Editing a nanobody against a helix-turn-helix protein

The starting design is a nanobody of 122 residues, modelled against a helix-turn-helix protein from Lachnospiraceae. All structures and outcomes here come from computation, and none was measured in an experiment.

Target sequence: MEESGGTTEKIGERIYKQRKRKRLTQQELADKMYIPKSTISAYENNKVDIKGSVITELSRHLETTPNYLLGYETSNNSFVNEALELLQSIKDEKVQEILIVQIKTITNKLEDTEERRRLHG

Starting nanobody: QVQLVESGGGSAQPGGSLRLSCAVSGSISNLRAVGWFRQAPGKQRELVARIFALLDVPNYADSVKGRFTISRDNGWNTVYLQSNSLKPEDSAVYYCNVAKRIGGTLETENYWGQGTQVTVSS

Co-folded model of the target and the binder:
């Protein structure tokens, strides 16, 4: 299978990747979800459409998101995407708290500046 | 939270039939499966048949495939087991089971009925 960068990747490939990341067999995933193993196989091979409720359960058990599985990206801002990746890597609760305070301070200053510009005009 | 009451057990001749019923009362939110397990004296409780709620599909033990049929009403308030071509080895106490996801987790909570005896004589 020759695919460049995953741009033609379908939901089945994303399910497979996340199942392998979790080190689960198809049978183990099927057992956790209370569905037949053959259904997991059909999903991973893109043979059947997947109900929204099943996508939700897959996301839960594979510890991923419906957006990732569906290939739905919010492409509005690369800054936001990079920030999310960085923030997700920070596990220390005290560091998290400091960062939130700093972001709030910056956001408040930007809001104050924007309000003054509007009032000045 | 969930209460289960079995009925329909009893005695049968080999090759005969019984229809088991389970009345399910209480909340069925987060339902994963409903079904039947059985336990013969000195043996471990084993799956007989269940319905996976997410896709509404049955799952049978190999020992009963083709002989037993599980079904339910539209509201998941009654679960049935039609047991045909009964054999002496089907003799056991049959338990109704409901499996539910514990809200906010991925863990499963199981609810059991009191059981109903099925005896297949020779």
């Amino acid at each position: 299978m020759e695919e460049s960068g995953g741009t033609t990747e379908k939901i089945g490939e994303r399910i497979y990747k996340q199942r392998k990341r979790k080190r689960l067999t198809q049978q183990e995933l099927a057992d956790k979800m209370y569905i037949p193993k053959s259904t997991i196989s059909a999903y991973e091979n893109n043979k059947v459409d997947i109900k929204g409720s099943v996508i939700t359960e897959l996301s839960r058990h594979l510890e991923t998101t419906p957006n990732y599985l569906l290939g739905y990206e919010t492409s509005n801002n690369s800054f936001v995407n990079e920030a999310l990746e960085l923030l997700q890597s920070i596990k220390d609760e005290k560091v998290q708290e400091i960062l939130i305070v700093q972001i709030k301070t910056i956001t408040n200053k930007l809001e104050d500046t924007e309000e003054r510009r509007r009032l000045h005009g | 939270q969930v209460q289960l009451v079995e009925s329909g057990g009893g005695s049968a001749q080999p090759g005969g039939s019984l229809r088991l019923s389970c009345a399910v009362s209480g909340s069925i939110s987060n339902l994963r499966a409903v079904g039947w397990f059985r336990q013969a004296p000195g043996k471990q409780r084993e799956l007989v048949a269940r319905i996976f709620a997410l896709l509404d599909v049955p799952n049978y033990a190999d020992s009963v495939k083709g002989r037993f049929t599980i079904s339910r009403d539209n509201g998941w308030n009654t679960v049935y087991l039609q047991s045909n071509s009964l054999k002496p080895e089907d003799s056991a106490v049959y338990y109704c089971n409901v499996a539910k996801r514990i809200g906010g987790t991925l863990e499963t909570e199981n609810y059991w009925g009191q059981g109903t005896q099925v005896t297949v004589s020779s």

Residues are numbered sequentially along each chain, not by an antibody scheme, and every edit is to the nanobody. Its three binding loops share the interface. In CDR1, Arg32 and Ala33 rest against the target's Tyr34, and Arg32 hydrogen-bonds to the target's His61. In CDR2, Phe52, Leu55 and Val57 sit along the target loop formed by Tyr34, Ile35 and Pro36, while Leu54 touches the target's Ile35 and helical Val54 and Glu57. In CDR3, Leu106 lies on the target's Arg60 and His61, and Arg101 sits near the like-charged Arg60.

Q: What happens on changing phenylalanine 52 to tyrosine and leucine 106 to threonine?

A: The pair is predicted to be helpful, and this variant becomes the best design so far. Tyr52 keeps the ring contacts with the target's Tyr34, Ile35 and Pro36, and Thr106 stays on the target's Arg60 and His61. Leu54 gains contact with the target's Ser53, and Arg101 with Arg60. Both edits add a hydroxyl, which may suit partly exposed positions, but their effects cannot be separated.

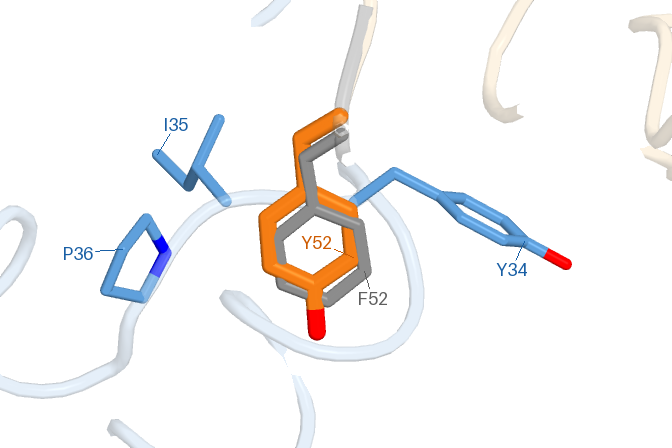
Phenylalanine 52 to tyrosine beside the target's Tyr34, Ile35 and Pro36, with the old side chain gray, the new one orange and target residues blue. In every panel, a dashed line is a polar contact in that particular model; some don't hold up in repeat predictions, and the text doesn't count them.

Q: How does the design fare with leucine 55 to tryptophan and threonine 108 to leucine?

A: It is much less likely to bind, by the model, which cannot place it reliably. Leu55 had touched the target's Ile35, and Thr108, in CDR3, the target's Tyr34. Tryptophan may be too bulky, or the threonine may be needed.

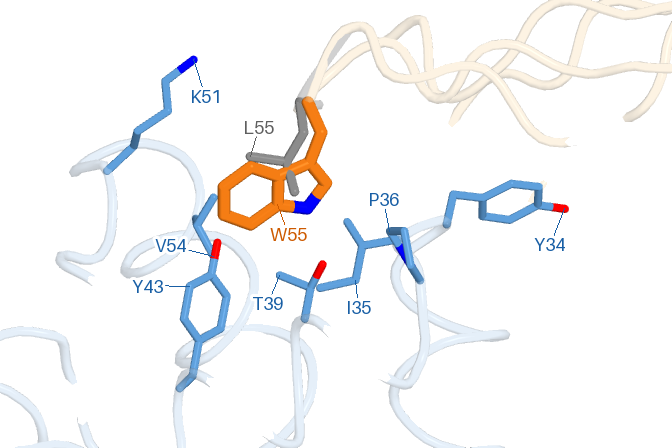
Leucine 55 to tryptophan, overlaid on the earlier pose, near the target's Ile35, Thr39 and Tyr43.

Q: What about arginine 50 to threonine with arginine 101 to aspartate?

A: These edits are predicted to be strongly deleterious. Arg50, in CDR2, only grazed the target's Tyr34, while Arg101 lay against the target's Arg60. Removing a like-charge pairing looks attractive, yet no dependable pose emerges, and the old contacts do not explain why.

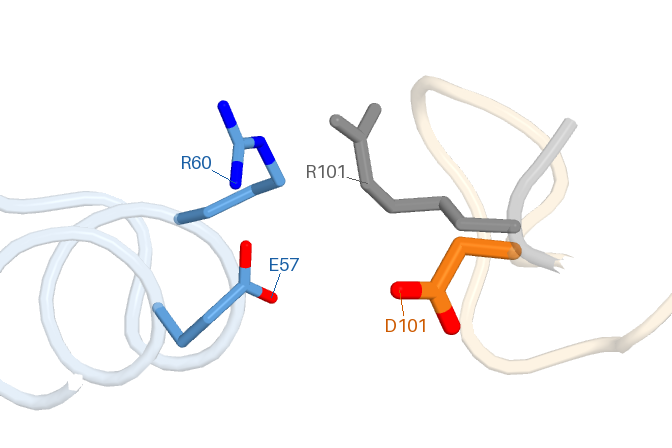
Arginine 101 to aspartate, overlaid on the earlier pose, with the target's Glu57 and Arg60.

Q: What follows from alanine 33 to glycine and leucine 55 to methionine?

A: The result is computed to be very unfavorable, and the binding position becomes uncertain. Glycine removes the methyl group that met the target's Tyr34, and methionine puts a flexible chain where leucine met the target's Ile35. Either could loosen the fit.

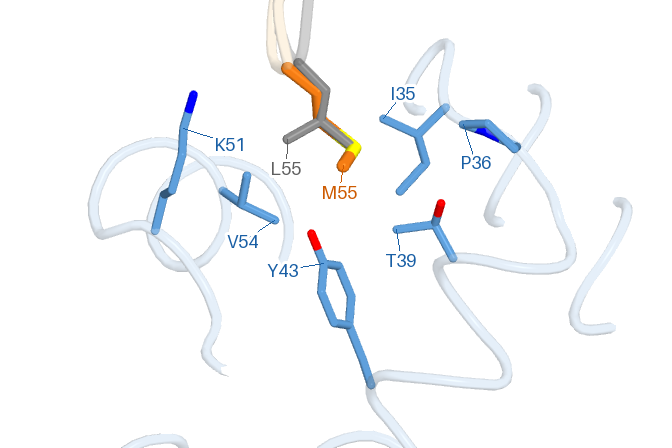
Leucine 55 to methionine near the target's Ile35, Thr39 and Tyr43.

Q: What does threonine 108 to tyrosine do alone?

A: This edit is predicted to be very harmful. Threonine sat against the target's Tyr34, and with tyrosine the model finds no convincing arrangement. As the only edit, it carries the whole effect, which suggests there is little room here for a second ring.

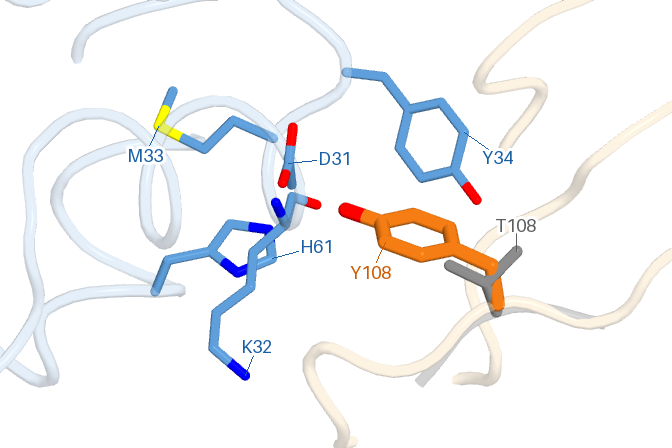
Threonine 108 to tyrosine, overlaid on the earlier pose, near the target's Met33, Tyr34 and His61.

Q: And valine 57 to leucine with arginine 101 to threonine?

A: The variant is predicted to bind more weakly. Leu57 still meets the target's Pro36, but Thr101 makes no lasting contact where arginine reached the target's Arg60. Arg32 also loses its hydrogen bond to the target's His61. The arginine at 101 may offer useful reach despite the nearby positive charge.

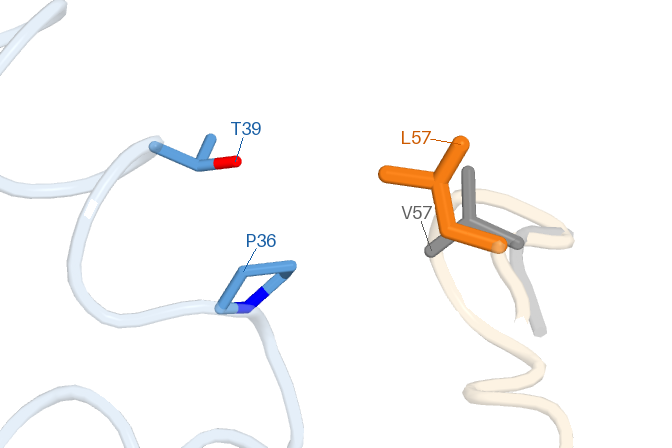
Valine 57 to leucine beside the target's Pro36 and Thr39.

Q: How do alanine 33 to leucine and tyrosine 52 to phenylalanine turn out?

A: Together they are computed to be highly unfavorable, leaving no trustworthy pose. Both original residues touched the target's Tyr34. Phenylalanine was accommodated in the starting design, so crowding by leucine is the likelier cause, though it is not tested alone.

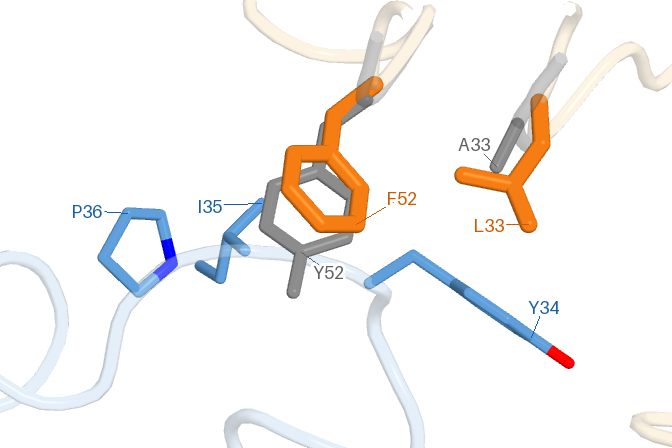
Tyrosine 52 to phenylalanine and alanine 33 to leucine by the target's Tyr34, Ile35 and Pro36.

Q: What comes of arginine 32 to histidine and threonine 106 to aspartate?

A: By the model, binding becomes far less likely, and the complex is poorly defined. Arg32 had spanned the target's Tyr34 and His61, which the shorter histidine may not manage. Aspartate could in principle pair with the target's Arg60, where Thr106 rested, but no such benefit appears.

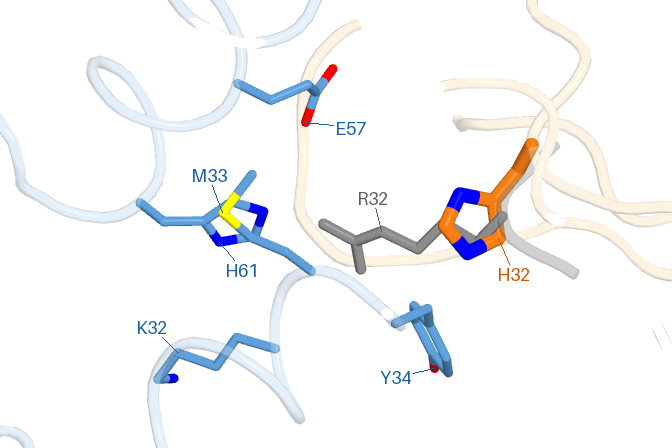
Arginine 32 to histidine near the target's Tyr34, Glu57 and His61.

Q: What is the effect of leucine 54 to histidine with threonine 108 to tyrosine?

A: The combination is predicted to be severely deleterious, with no settled placement. Leu54 had nestled among the target's Ile35, Ser53, Val54 and Glu57, where a polar ring might fit poorly. But Tyr108, at the position facing the target's Tyr34, has a similar effect alone, so this says little about histidine.

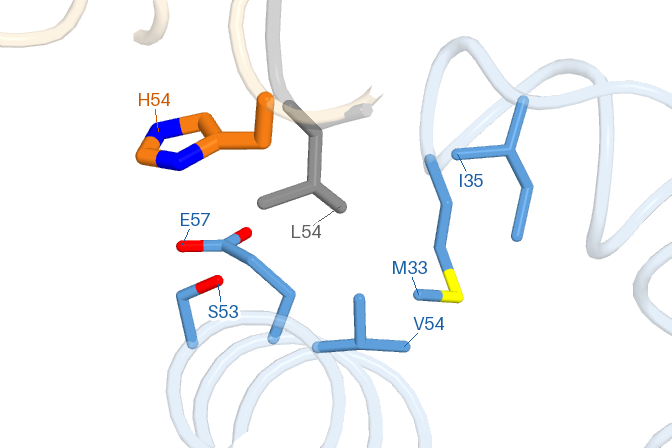
Leucine 54 to histidine, overlaid on the earlier pose, among the target's Ile35, Ser53, Val54 and Glu57.

Q: Suppose the edits are alanine 33 to methionine and arginine 101 to aspartate?

A: Predicted binding is much weaker. Met33 still touches the target's Tyr34, and Asp101 forms a salt bridge with the target's Arg60, but it also lies near the target's negative Glu57. Arg32 loses its bond to His61 and comes close to the like-charged Arg60. Thr105 and Thr108 gain hydrogen bonds to the target's Arg60 and Tyr34, respectively. The new repulsions may outweigh these gains, and methionine may contribute too.

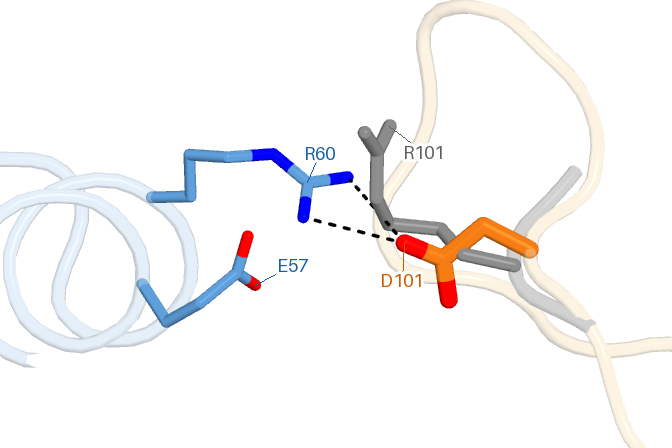
Arginine 101 to aspartate with the target's Glu57 and Arg60.

Q: Where do arginine 50 to threonine and leucine 55 to isoleucine lead?

A: They are predicted to be harmful. Thr50 loses the faint touch on the target's Tyr34. Ile55 keeps the target's Ile35 and adds Thr39, and Leu54 gains a backbone hydrogen bond to the target's Lys51. However, Val57, Arg101 and Thr106 lose contact with the target's Pro36, Arg60 and His61, respectively, suggesting that the nanobody shifts.

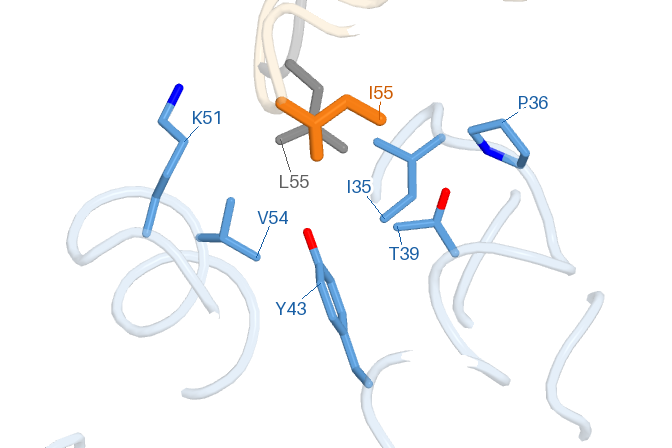
Leucine 55 to isoleucine near the target's Ile35, Thr39 and Lys51.

Q: What if the variant carries arginine 32 to glutamate and tyrosine 52 to leucine?

A: The change is computed to be strongly unfavorable, and the model cannot settle on a complex. Glutamate replaces the residue bonded to the target's His61 and may repel the target's Glu57. Leucine removes the ring that covered the target's Tyr34, Ile35 and Pro36. Either could be responsible.

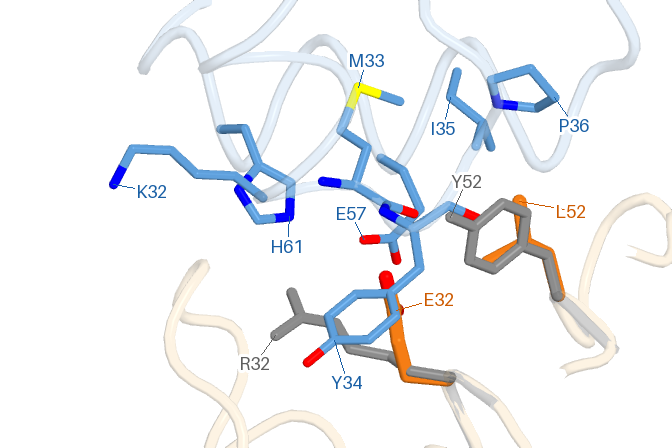
Arginine 32 to glutamate and tyrosine 52 to leucine, overlaid on the earlier pose, near the target's Tyr34, Pro36, Glu57 and His61.

Q: How does the model treat arginine 32 to glutamine with threonine 106 to histidine?

A: It finds this variant less likely to bind. Gln32 stays on the target's Tyr34 without the hydrogen bond to His61, and His106 keeps the target's Arg60 but not His61. Both positions thus let go of the same target histidine, which may explain the decline.

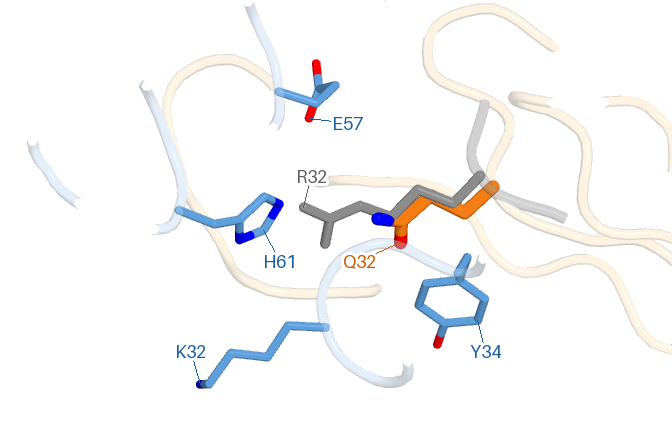
Arginine 32 to glutamine near the target's Tyr34, Glu57 and His61.

Q: What about arginine 32 to valine and valine 57 to leucine?

A: This pairing is predicted to be deleterious. Leu57 keeps the target's Pro36, but Val32 holds neither of arginine's target partners, Tyr34 and His61. The nanobody's Ala33 and Ala99 also come away from Tyr34, so the long arginine may help seat its neighbors.

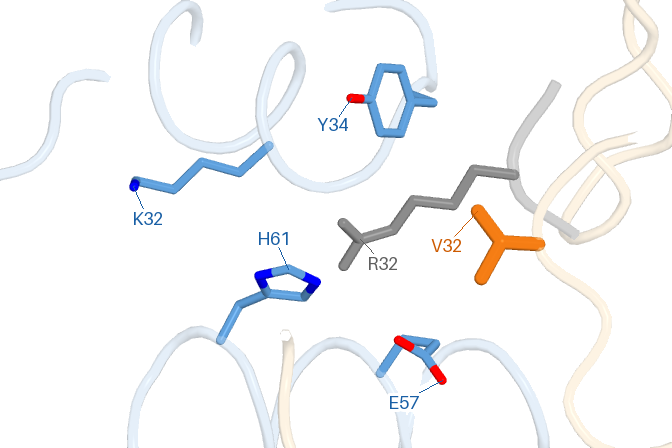
Arginine 32 to valine near the target's Tyr34, Glu57 and His61.

Q: What does leucine 55 to valine do alone?

A: The edit is predicted to be beneficial and is carried forward in the best design so far. Valine still touches the target's Ile35, and neighboring Leu54 gains a backbone hydrogen bond to the target's Lys51. A shorter side chain may let the loop settle closer. That bond also appeared with Ile55 and Thr50, but here it comes without the lost contacts.

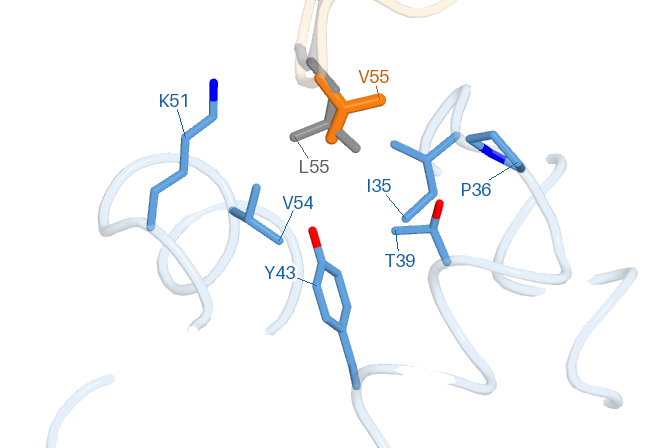
Leucine 55 to valine near the target's Ile35, Thr39 and Lys51.

Q: What happens with valine 57 to isoleucine and alanine 99 to isoleucine?

A: The variant is predicted to bind more tightly, and both edits are kept. Ile57 stays on the target's Pro36 and Ile99, in CDR3, on the target's Tyr34, each offering more nonpolar surface. Arg32 trades its His61 bond for contact with the target's Glu57, while Ala33 leaves the target's Tyr34 and Leu54 leaves Ser53. Fuller packing may explain the gain, but neither edit can claim it alone.

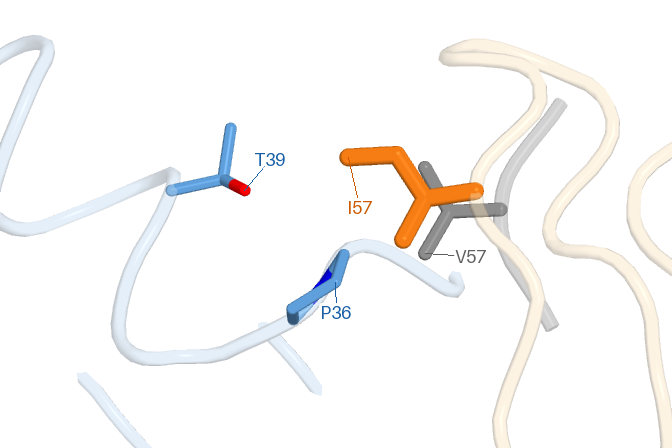
Valine 57 to isoleucine beside the target's Pro36 and Thr39.

This variant is the best overall, carrying Tyr52, Val55, Ile57, Ile99 and Thr106. Its modelled interface is confident, and it is computed to be far more favorable than the start.

Final nanobody: QVQLVESGGGSAQPGGSLRLSCAVSGSISNLRAVGWFRQAPGKQRELVARIYALVDIPNYADSVKGRFTISRDNGWNTVYLQSNSLKPEDSAVYYCNVIKRIGGTTETENYWGQGTQVTVSS

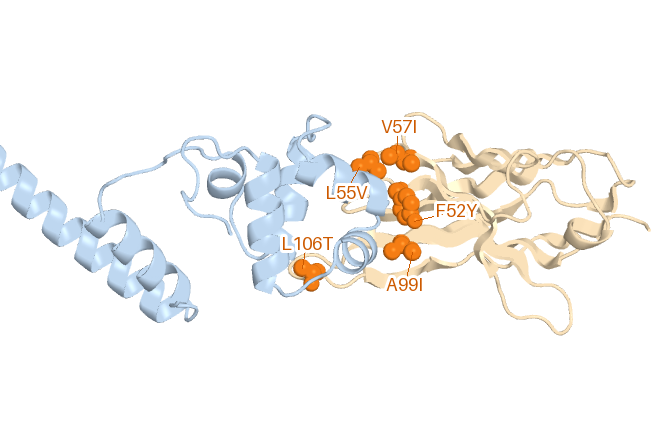
The whole final complex, with the target pale blue, the nanobody pale orange and side chains that differ from the start as orange spheres.

The predictions favor a close, largely nonpolar fit around the target's Tyr34, Ile35 and Pro36. Tyr34 is surrounded by the nanobody's Arg32, Tyr52, Ile99 and Thr108. Ile35 takes Leu54 and a compact valine at 55, with the Leu54 backbone bonded to the target's Lys51. Pro36 takes the ring of Tyr52 and the branched Ile57.

On the target's helix, the predictions favor long, positive side chains at nanobody positions 32 and 101, both of which end up in salt bridges with Glu57, and a small threonine at 106 against Arg60 and His61. They disfavor tyrosine at 108 and, on the weaker evidence of paired edits, replacing Arg32, Arg50, Arg101 or Ala33, removing the ring at 52, or putting large residues at 55. Acidic residues facing the target's Arg60 are best avoided too, perhaps because its Glu57 lies so close.